Nanobody variants against a Vibrionaceae STAS domain

The target is a STAS domain-containing protein from Vibrionaceae. The site is a mostly helical surface with an adjoining loop, where nonpolar side chains lie among polar and charged ones.

Target sequence: MGFSLGEQLDITQVMDLKDRLQAELEQSDSLLIDGSEVSRVDAPGLQLLLTARNLCNNQSIGWKWEGASGELVGAAKTLGLIEPLGLVDFAE

Starting nanobody: QLQLVESGGGLVQAGGSLRLSCTASGSSSYLGWFRQGPGKEREFVAVIDVSSGTTYYVDSVKGRFTISRDNAKNTLYLQMNSLKSEDTAVYYCAAIVLRDLANDPWGKGTRVTVSS

Predicted complex (target, then binder):
Amino acid sequence: MGFSLGEQLDITQVMDLKDRLQAELEQSDSLLIDGSEVSRVDAPGLQLLLTARNLCNNQSIGWKWEGASGELVGAAKTLGLIEPLGLVDFAE
Amino acid sequence: QLQLVESGGGLVQAGGSLRLSCTASGSSSYLGWFRQGPGKEREFVAVIDVSSGTTYYVDSVKGRFTISRDNAKNTLYLQMNSLKSEDTAVYYCAAIVLRDLANDPWGKGTRVTVSS
């Protein structure tokens, strides 16, 4: 089972999400991300994902998506983050 | 090192008002207020984007709470009006830093108790 982003990938949840990401990455060689339930997303939320992606890259930790909702993919596309977040396979 | 010190908490009757303050030395992209009620997890209350002044609130406080910042004094405020018993919590000032995954700095909290 992957790492779920939950329903709100936004400013209201980024502090809790940071704690969860930090804990997960301390114990894993890879992060398998489930973004399939995301229904609210904003720029701070996507920025946090980009930060996590950069950390994974710098530490040679795998970064893979298990799923991504239309809301998540749409927001990433609008902000030009499809490729930086590794969402190419989910973008039409 | 970013330091955050809250003040302004106290005991107030339902329907009343309080103004919380937080002195924040240092810089961050967002400054905000969170709260933790008895037996509950810490929850988001309000945040202000330092550069734009844009504010965000949890729905349960919209229209009752106002977050603001005095740039000259590096002070963050939370004006709480029409207080309800469910607003009883320890209120924390926090800086939200999105450029790394390090723990975000928090204040030690200020207690707000709303009596009926």

Every structure and every effect on binding described here is computed, not measured. Residues are numbered sequentially along each chain, without an antibody numbering scheme. Each variant is made from and compared with the current lead, initially the starting nanobody, and all mutations are in the binder.

Problem: What do V47Y in the framework and L98F in the third binding loop, CDR3, do together?

Solution: Predicted binding is much weaker. In the current lead, Val47 rests against target Ile11, and Leu98 against target Val14, Pro44 and Gln47. Aromatic rings may be too bulky for these spots, but the variant has no reliable pose to confirm it.

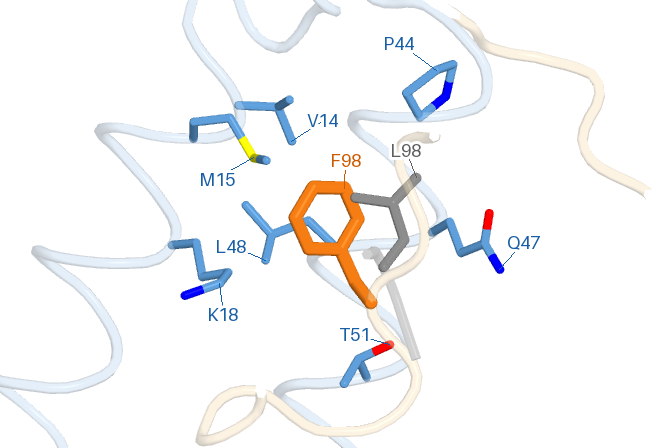
L98F is shown near target Val14, Pro44 and Gln47, with the old side chain gray, the new one orange and target residues blue. Only one of the repeated predictions is pictured each time, with dashes for its possible hydrogen bonds; the text counts only contacts that most of the models share.

Problem: How does the nanobody respond to V97F and L101I, both in CDR3?

Solution: Predicted binding is essentially unchanged, so the current lead stays. Binder position 97 hydrogen bonds to target Lys18 through the backbone, which may explain its tolerance of a new side chain. At binder position 101, isoleucine keeps target Ala52 and Leu55 while trading Thr51 for Leu21 and Gln22.

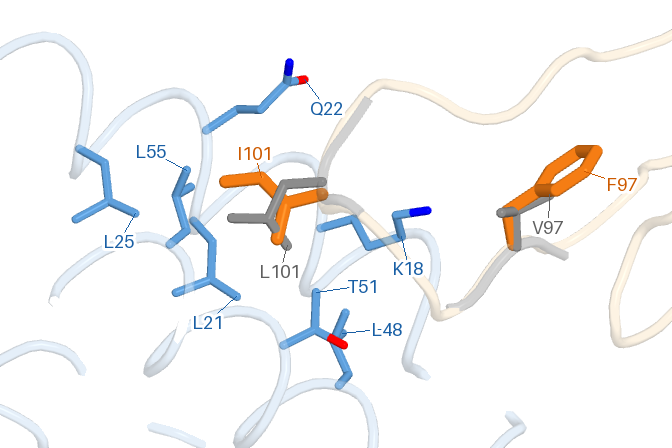
L101I and V97F are shown with target Lys18, Leu21, Gln22, Thr51 and Leu55.

Problem: What follows from Y30H in the first binding loop, paired with L101P?

Solution: The pair is predicted to impair binding severely, and no dependable complex emerges. Binder Tyr30 normally covers target Ile11 and Pro44, and histidine is smaller and more polar. Proline restricts the backbone and lacks leucine's reach toward target Ala52 and Leu55. Either change could be responsible.

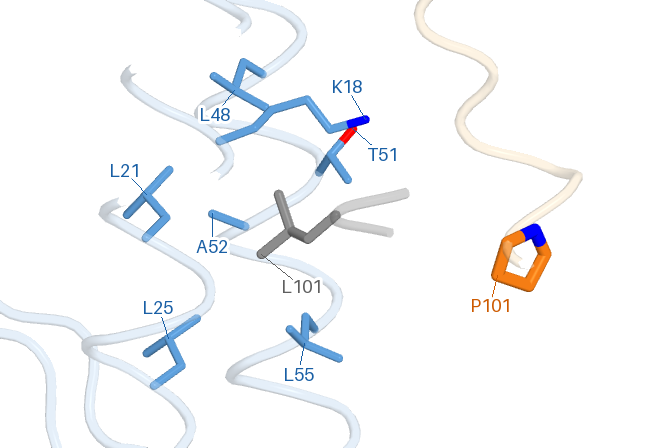
L101P is laid onto the earlier design's pose, beside target Thr51, Ala52 and Leu55.

Problem: What is the effect of placing two leucines in CDR3, with I96L and R99L?

Solution: Predicted binding falls sharply, and the variant cannot be placed with confidence. In the current lead, Ile96 lies against target Met15, while Arg99 only grazes target Thr51. Isoleucine's branching close to the backbone may matter, as may arginine's charge.

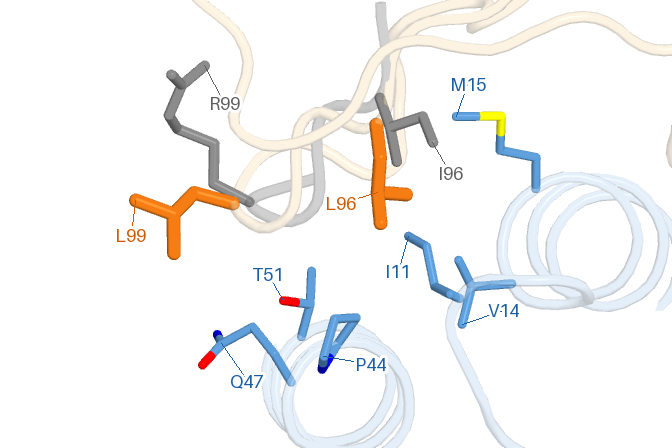
I96L and R99L appear with target Val14, Met15, Gln47 and Thr51.

Problem: How does a variant carrying V97I and D100T in CDR3 compare?

Solution: Predicted binding is stronger, and this variant becomes the current lead. Both positions keep their backbone hydrogen bonds to target Lys18, and binder Leu101 gains contact with target Leu21. The loop may settle more snugly against the nonpolar surface, though neither mutation can be credited alone.

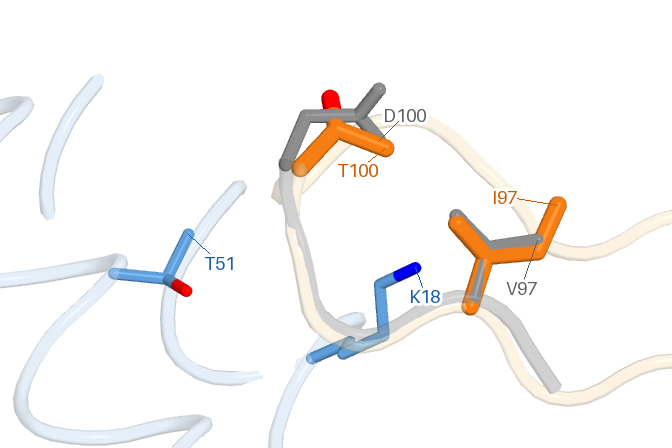
D100T and V97I are drawn with target Lys18 and Thr51.

Problem: What happens farther along the loop, with A102F and N103S?

Solution: These mutations are predicted to impair binding. Binder position 102 retains its backbone hydrogen bond to target Lys18, and Ser103 bonds to target Gln22 as the asparagine does. The contacts do not explain the loss.

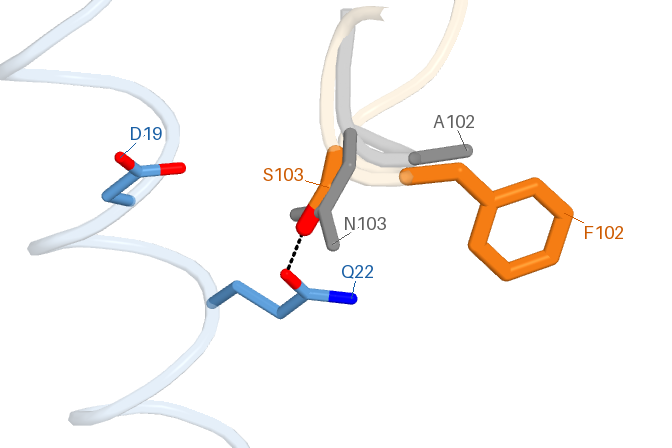
A102F and N103S are shown near target Asp19 and Gln22.

Problem: What comes of L31M, near the first loop, and P105Y, at the end of CDR3?

Solution: Predicted binding stays about level, and neither mutation is kept. Neither position touches the target steadily, before or after. Contacts shift elsewhere, perhaps offsetting one another: binder Leu98 gains target Leu48, for example, while binder Leu101 loses target Leu21.

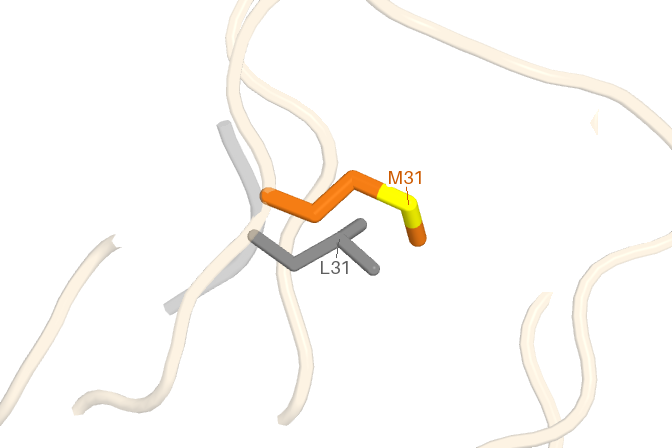
L31M is shown with no target residue close enough to be drawn.

Problem: How do two tryptophans, I97W and L101W, fare?

Solution: Predicted binding is weaker. Binder Trp97 keeps the backbone bond to target Lys18, and Trp101 spreads beyond leucine's footprint onto target Lys18 and Leu48. However, binder Thr100 loses its bond to that lysine, and binder Val47 leaves target Ile11. The large rings may win local contact at the expense of overall fit.

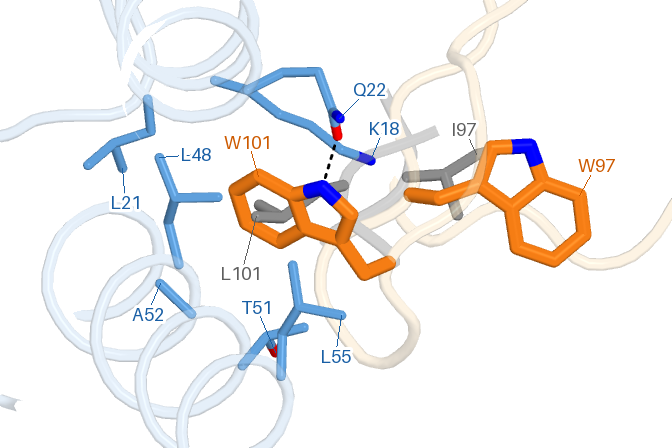
L101W and I97W appear among target Lys18, Leu21, Gln22, Leu48 and Leu55.

Problem: What if I96A shrinks one side chain while N103F enlarges another?

Solution: Binding is predicted to be far weaker, with no trustworthy pose. In the current lead, Ile96 meets target Val14 and Asn103 hydrogen bonds to target Gln22. Alanine offers little packing surface and a phenyl ring cannot make that bond, so both could contribute.

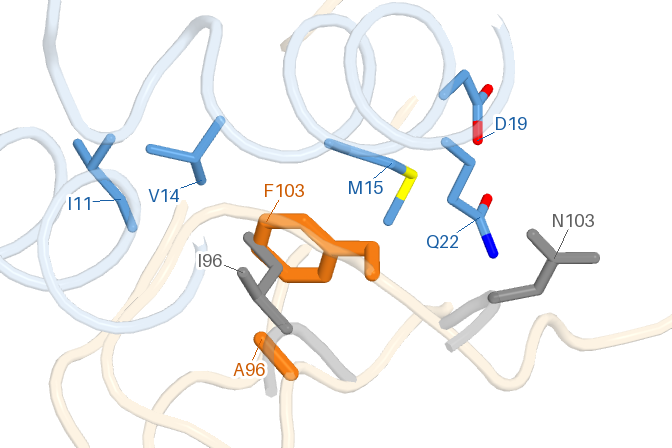
N103F and I96A are laid onto the earlier design's pose, near target Val14, Met15, Asp19 and Gln22.

Problem: What does exchanging residue types through Y30I and I96Y do?

Solution: The exchange is predicted to impair binding greatly and leaves the pose uncertain. It removes the binder's ring from target Ile11 and Pro44 and adds one where Ile96 meets target Val14. Composition is unchanged, which suggests that shape at each position matters.

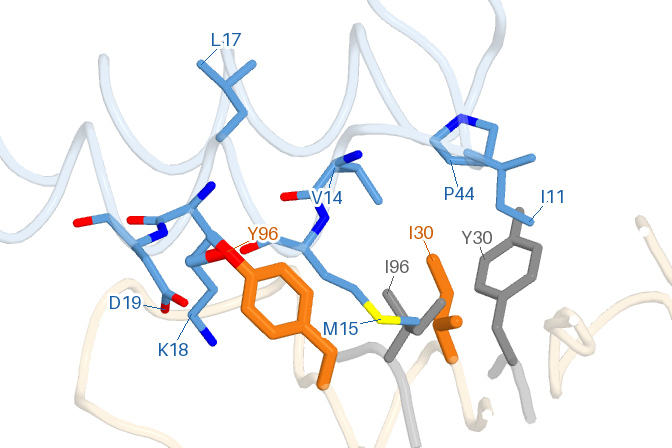
I96Y and Y30I are drawn with target Ile11, Val14, Met15 and Pro44.

Problem: What results when I97D and D104I move a negative charge within CDR3?

Solution: Predicted binding is much stronger, and both mutations enter the current lead. Binder Asp97 keeps the backbone bond to target Lys18. Ile104 has no steady contact, giving up the aspartate's packing on target Met15 and its salt bridge to target Lys18. Meanwhile, binder Asn103 gains packing on that methionine and hydrogen bonds to its backbone and to the lysine. These may outweigh the salt bridge, since pairing charges carries a cost in shed water.

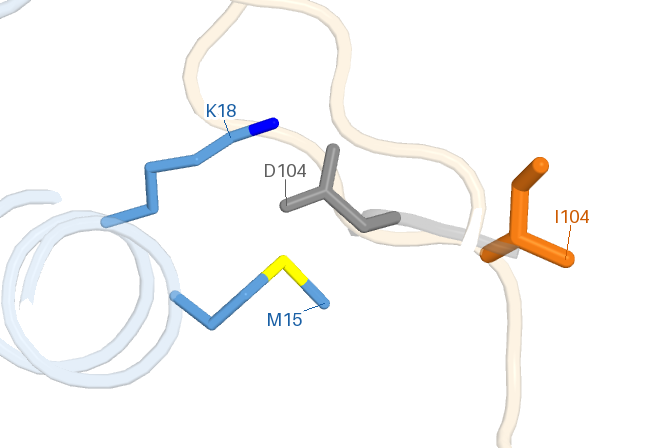
D104I is shown beside target Met15 and Lys18.

Problem: How do L98I and L101D affect the design?

Solution: Predicted binding drops steeply, and no convincing pose is found. Aspartate puts a charge where binder Leu101 touches target Leu21 and Leu55, probably a poor match. Isoleucine's different branching may also disturb the fit of binder position 98 against target Val14, Pro44 and Gln47.

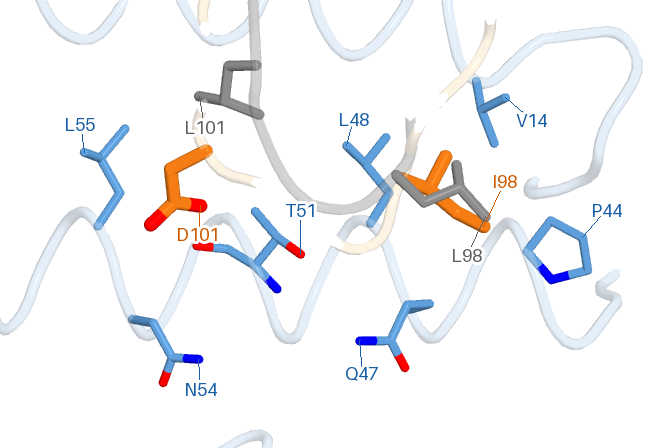
L98I and L101D appear with target Val14, Pro44, Gln47 and Leu55.

Problem: What about V47K together with R99Y?

Solution: This variant is predicted to bind far more weakly, and its placement is unresolved. Lysine brings a charge to the nonpolar contact between binder Val47 and target Ile11. Binder Arg99 merely brushes target Thr51, but its loss could matter too.

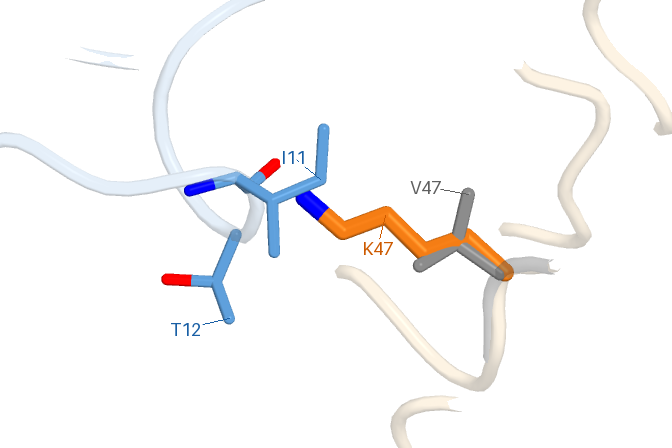
V47K is laid onto the earlier design's pose, next to target Ile11 and Thr12.

Problem: Where do L98Q and A102I leave the nanobody?

Solution: Predicted binding is much weaker, although both positions keep their backbone hydrogen bonds. Binder Gln98 adds a hydrogen bond to target Gln47 and touches target Leu48, but loses target Val14. A polar amide may be costly in these largely nonpolar surroundings, and extra bulk at binder position 102 may also hurt.

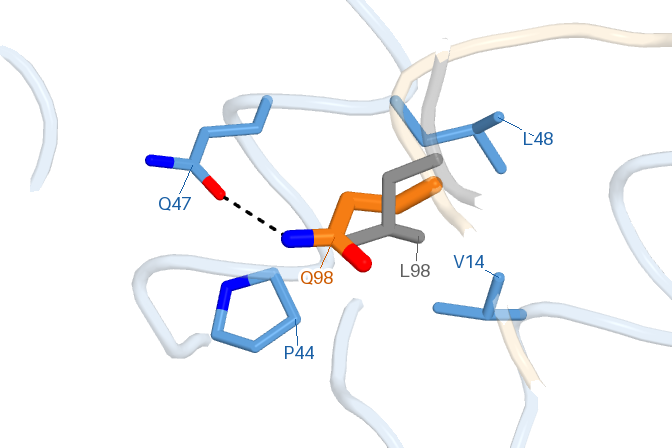
L98Q is shown among target Val14, Pro44, Gln47 and Leu48.

Problem: What does S29D in the first loop do alongside L101I?

Solution: The pair is predicted to improve binding and is carried forward. Binder Ile101 retains target Leu21, Gln22 and Leu55 and adds Ala52, while binder Leu98 loses target Val14. Binder position 29 has no steady contact either way. Because L101I also appears in an earlier neutral pair, the gain may depend on Asp29 or on the altered CDR3.

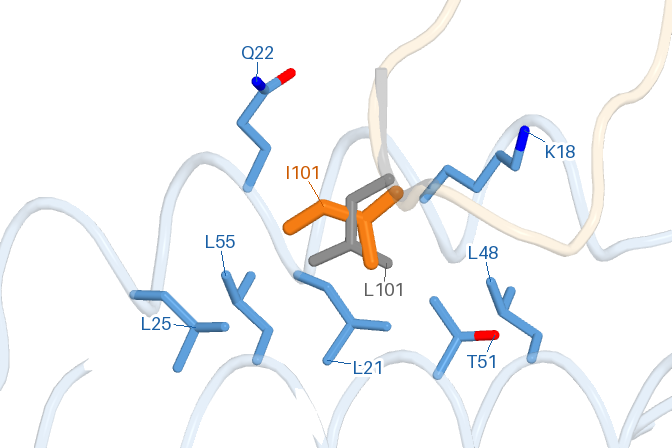
L101I is drawn with target Leu21, Gln22, Leu25 and Leu55.

Problem: How do the neighboring mutations R99W and T100D perform?

Solution: They are predicted to impair binding substantially. Binder Trp99 now lies against target Gln47, and Asp100, the starting residue, keeps the backbone bond to target Lys18. These contacts do not account for the result; the loop's more negative charge is one possible cause.

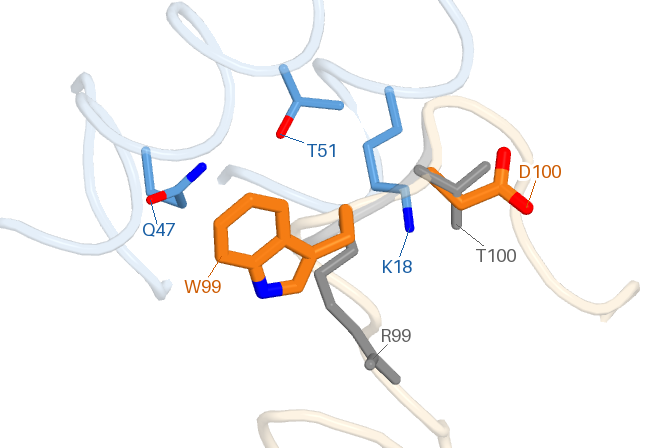
T100D and R99W appear near target Lys18, Gln47 and Thr51.

Problem: What is the outcome of I96F with R99M?

Solution: Predicted binding is far weaker. Binder Phe96 reaches target Ile11 as well as Val14 and Met15, while Met99, like arginine, hardly meets target Thr51. Binder Asp97 gains a salt bridge to target Lys18, and Leu98 regains target Val14. Yet binder Tyr30 loses target Pro44, and Ala102 loses its bond to the lysine. The ring may displace its neighbors, or the arginine may matter indirectly.

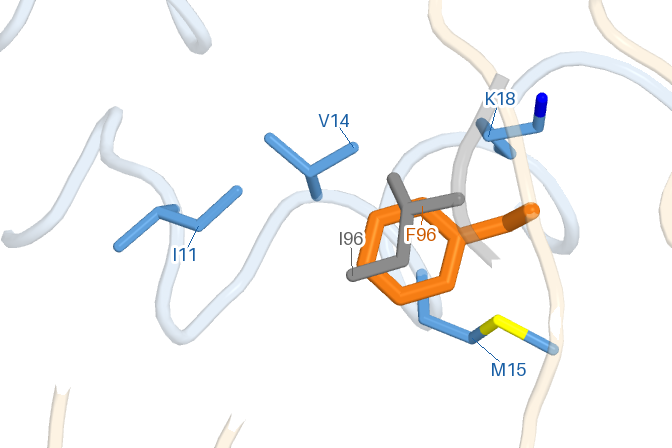
I96F is shown with target Ile11, Val14, Met15 and Lys18.

Problem: What do Y30F and I101E bring?

Solution: A large loss of binding is predicted. Binder Phe30 preserves the contacts with target Ile11 and Pro44, but Glu101 keeps only target Leu55. Binder Asn103 also lets go of target Met15, although Trp106 gains a hydrogen bond to target Asp19 and Leu98 regains target Val14. Charge on a nonpolar patch is a plausible cause, but the missing tyrosine hydroxyl cannot be excluded.

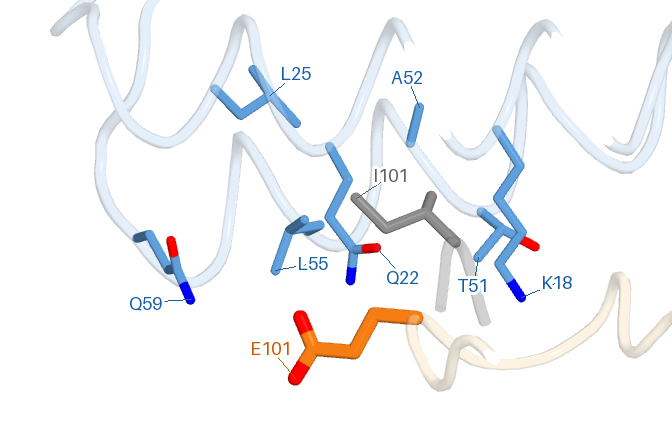
I101E is drawn near target Gln22, Leu25, Ala52 and Leu55.

The best design overall is the variant formed by adding S29D and L101I. It differs from the start by S29D, V97D, D100T, L101I and D104I. Its predicted binding is much stronger than the starting nanobody's, and its interface is modelled with confidence.

Final nanobody: QLQLVESGGGLVQAGGSLRLSCTASGSSDYLGWFRQGPGKEREFVAVIDVSSGTTYYVDSVKGRFTISRDNAKNTLYLQMNSLKSEDTAVYYCAAIDLRTIANIPWGKGTRVTVSS

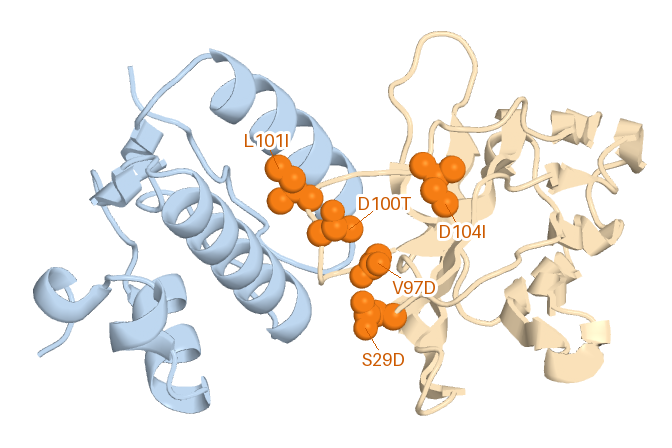
The whole final complex is shown with the target pale blue, the binder pale orange and side chains that differ from the start as orange spheres.

Against this target, the predictions favor medium-sized nonpolar side chains at three CDR3 positions: Ile96 on target Val14 and Met15, Leu98 on target Pro44 and Gln47, and isoleucine or leucine at 101 on the patch around target Leu21 and Leu55. Around them, binder Tyr30 and Val47 cover target Ile11, binder Phe44 meets target Thr12, and binder Phe34 and Trp106 lie against target Met15.

The favored polar contacts are backbone hydrogen bonds from binder positions 97, 100 and 102 to target Lys18, with aspartate, threonine and alanine there in the best design. Binder Asn103 adds bonds to target Asp19 and the backbone of target Met15. A salt bridge from binder position 104 appears dispensable.

Since the mutations come in pairs, individual preferences remain inferences. The predictions favor keeping binder Tyr30, Val47, Ile96 and Leu98, and also Arg99, which has little contact but is never replaced without a large loss. They disfavor negative charge, proline or tryptophan at 101, larger side chains at 102, and bulk that adds contacts in one place while loosening them in another.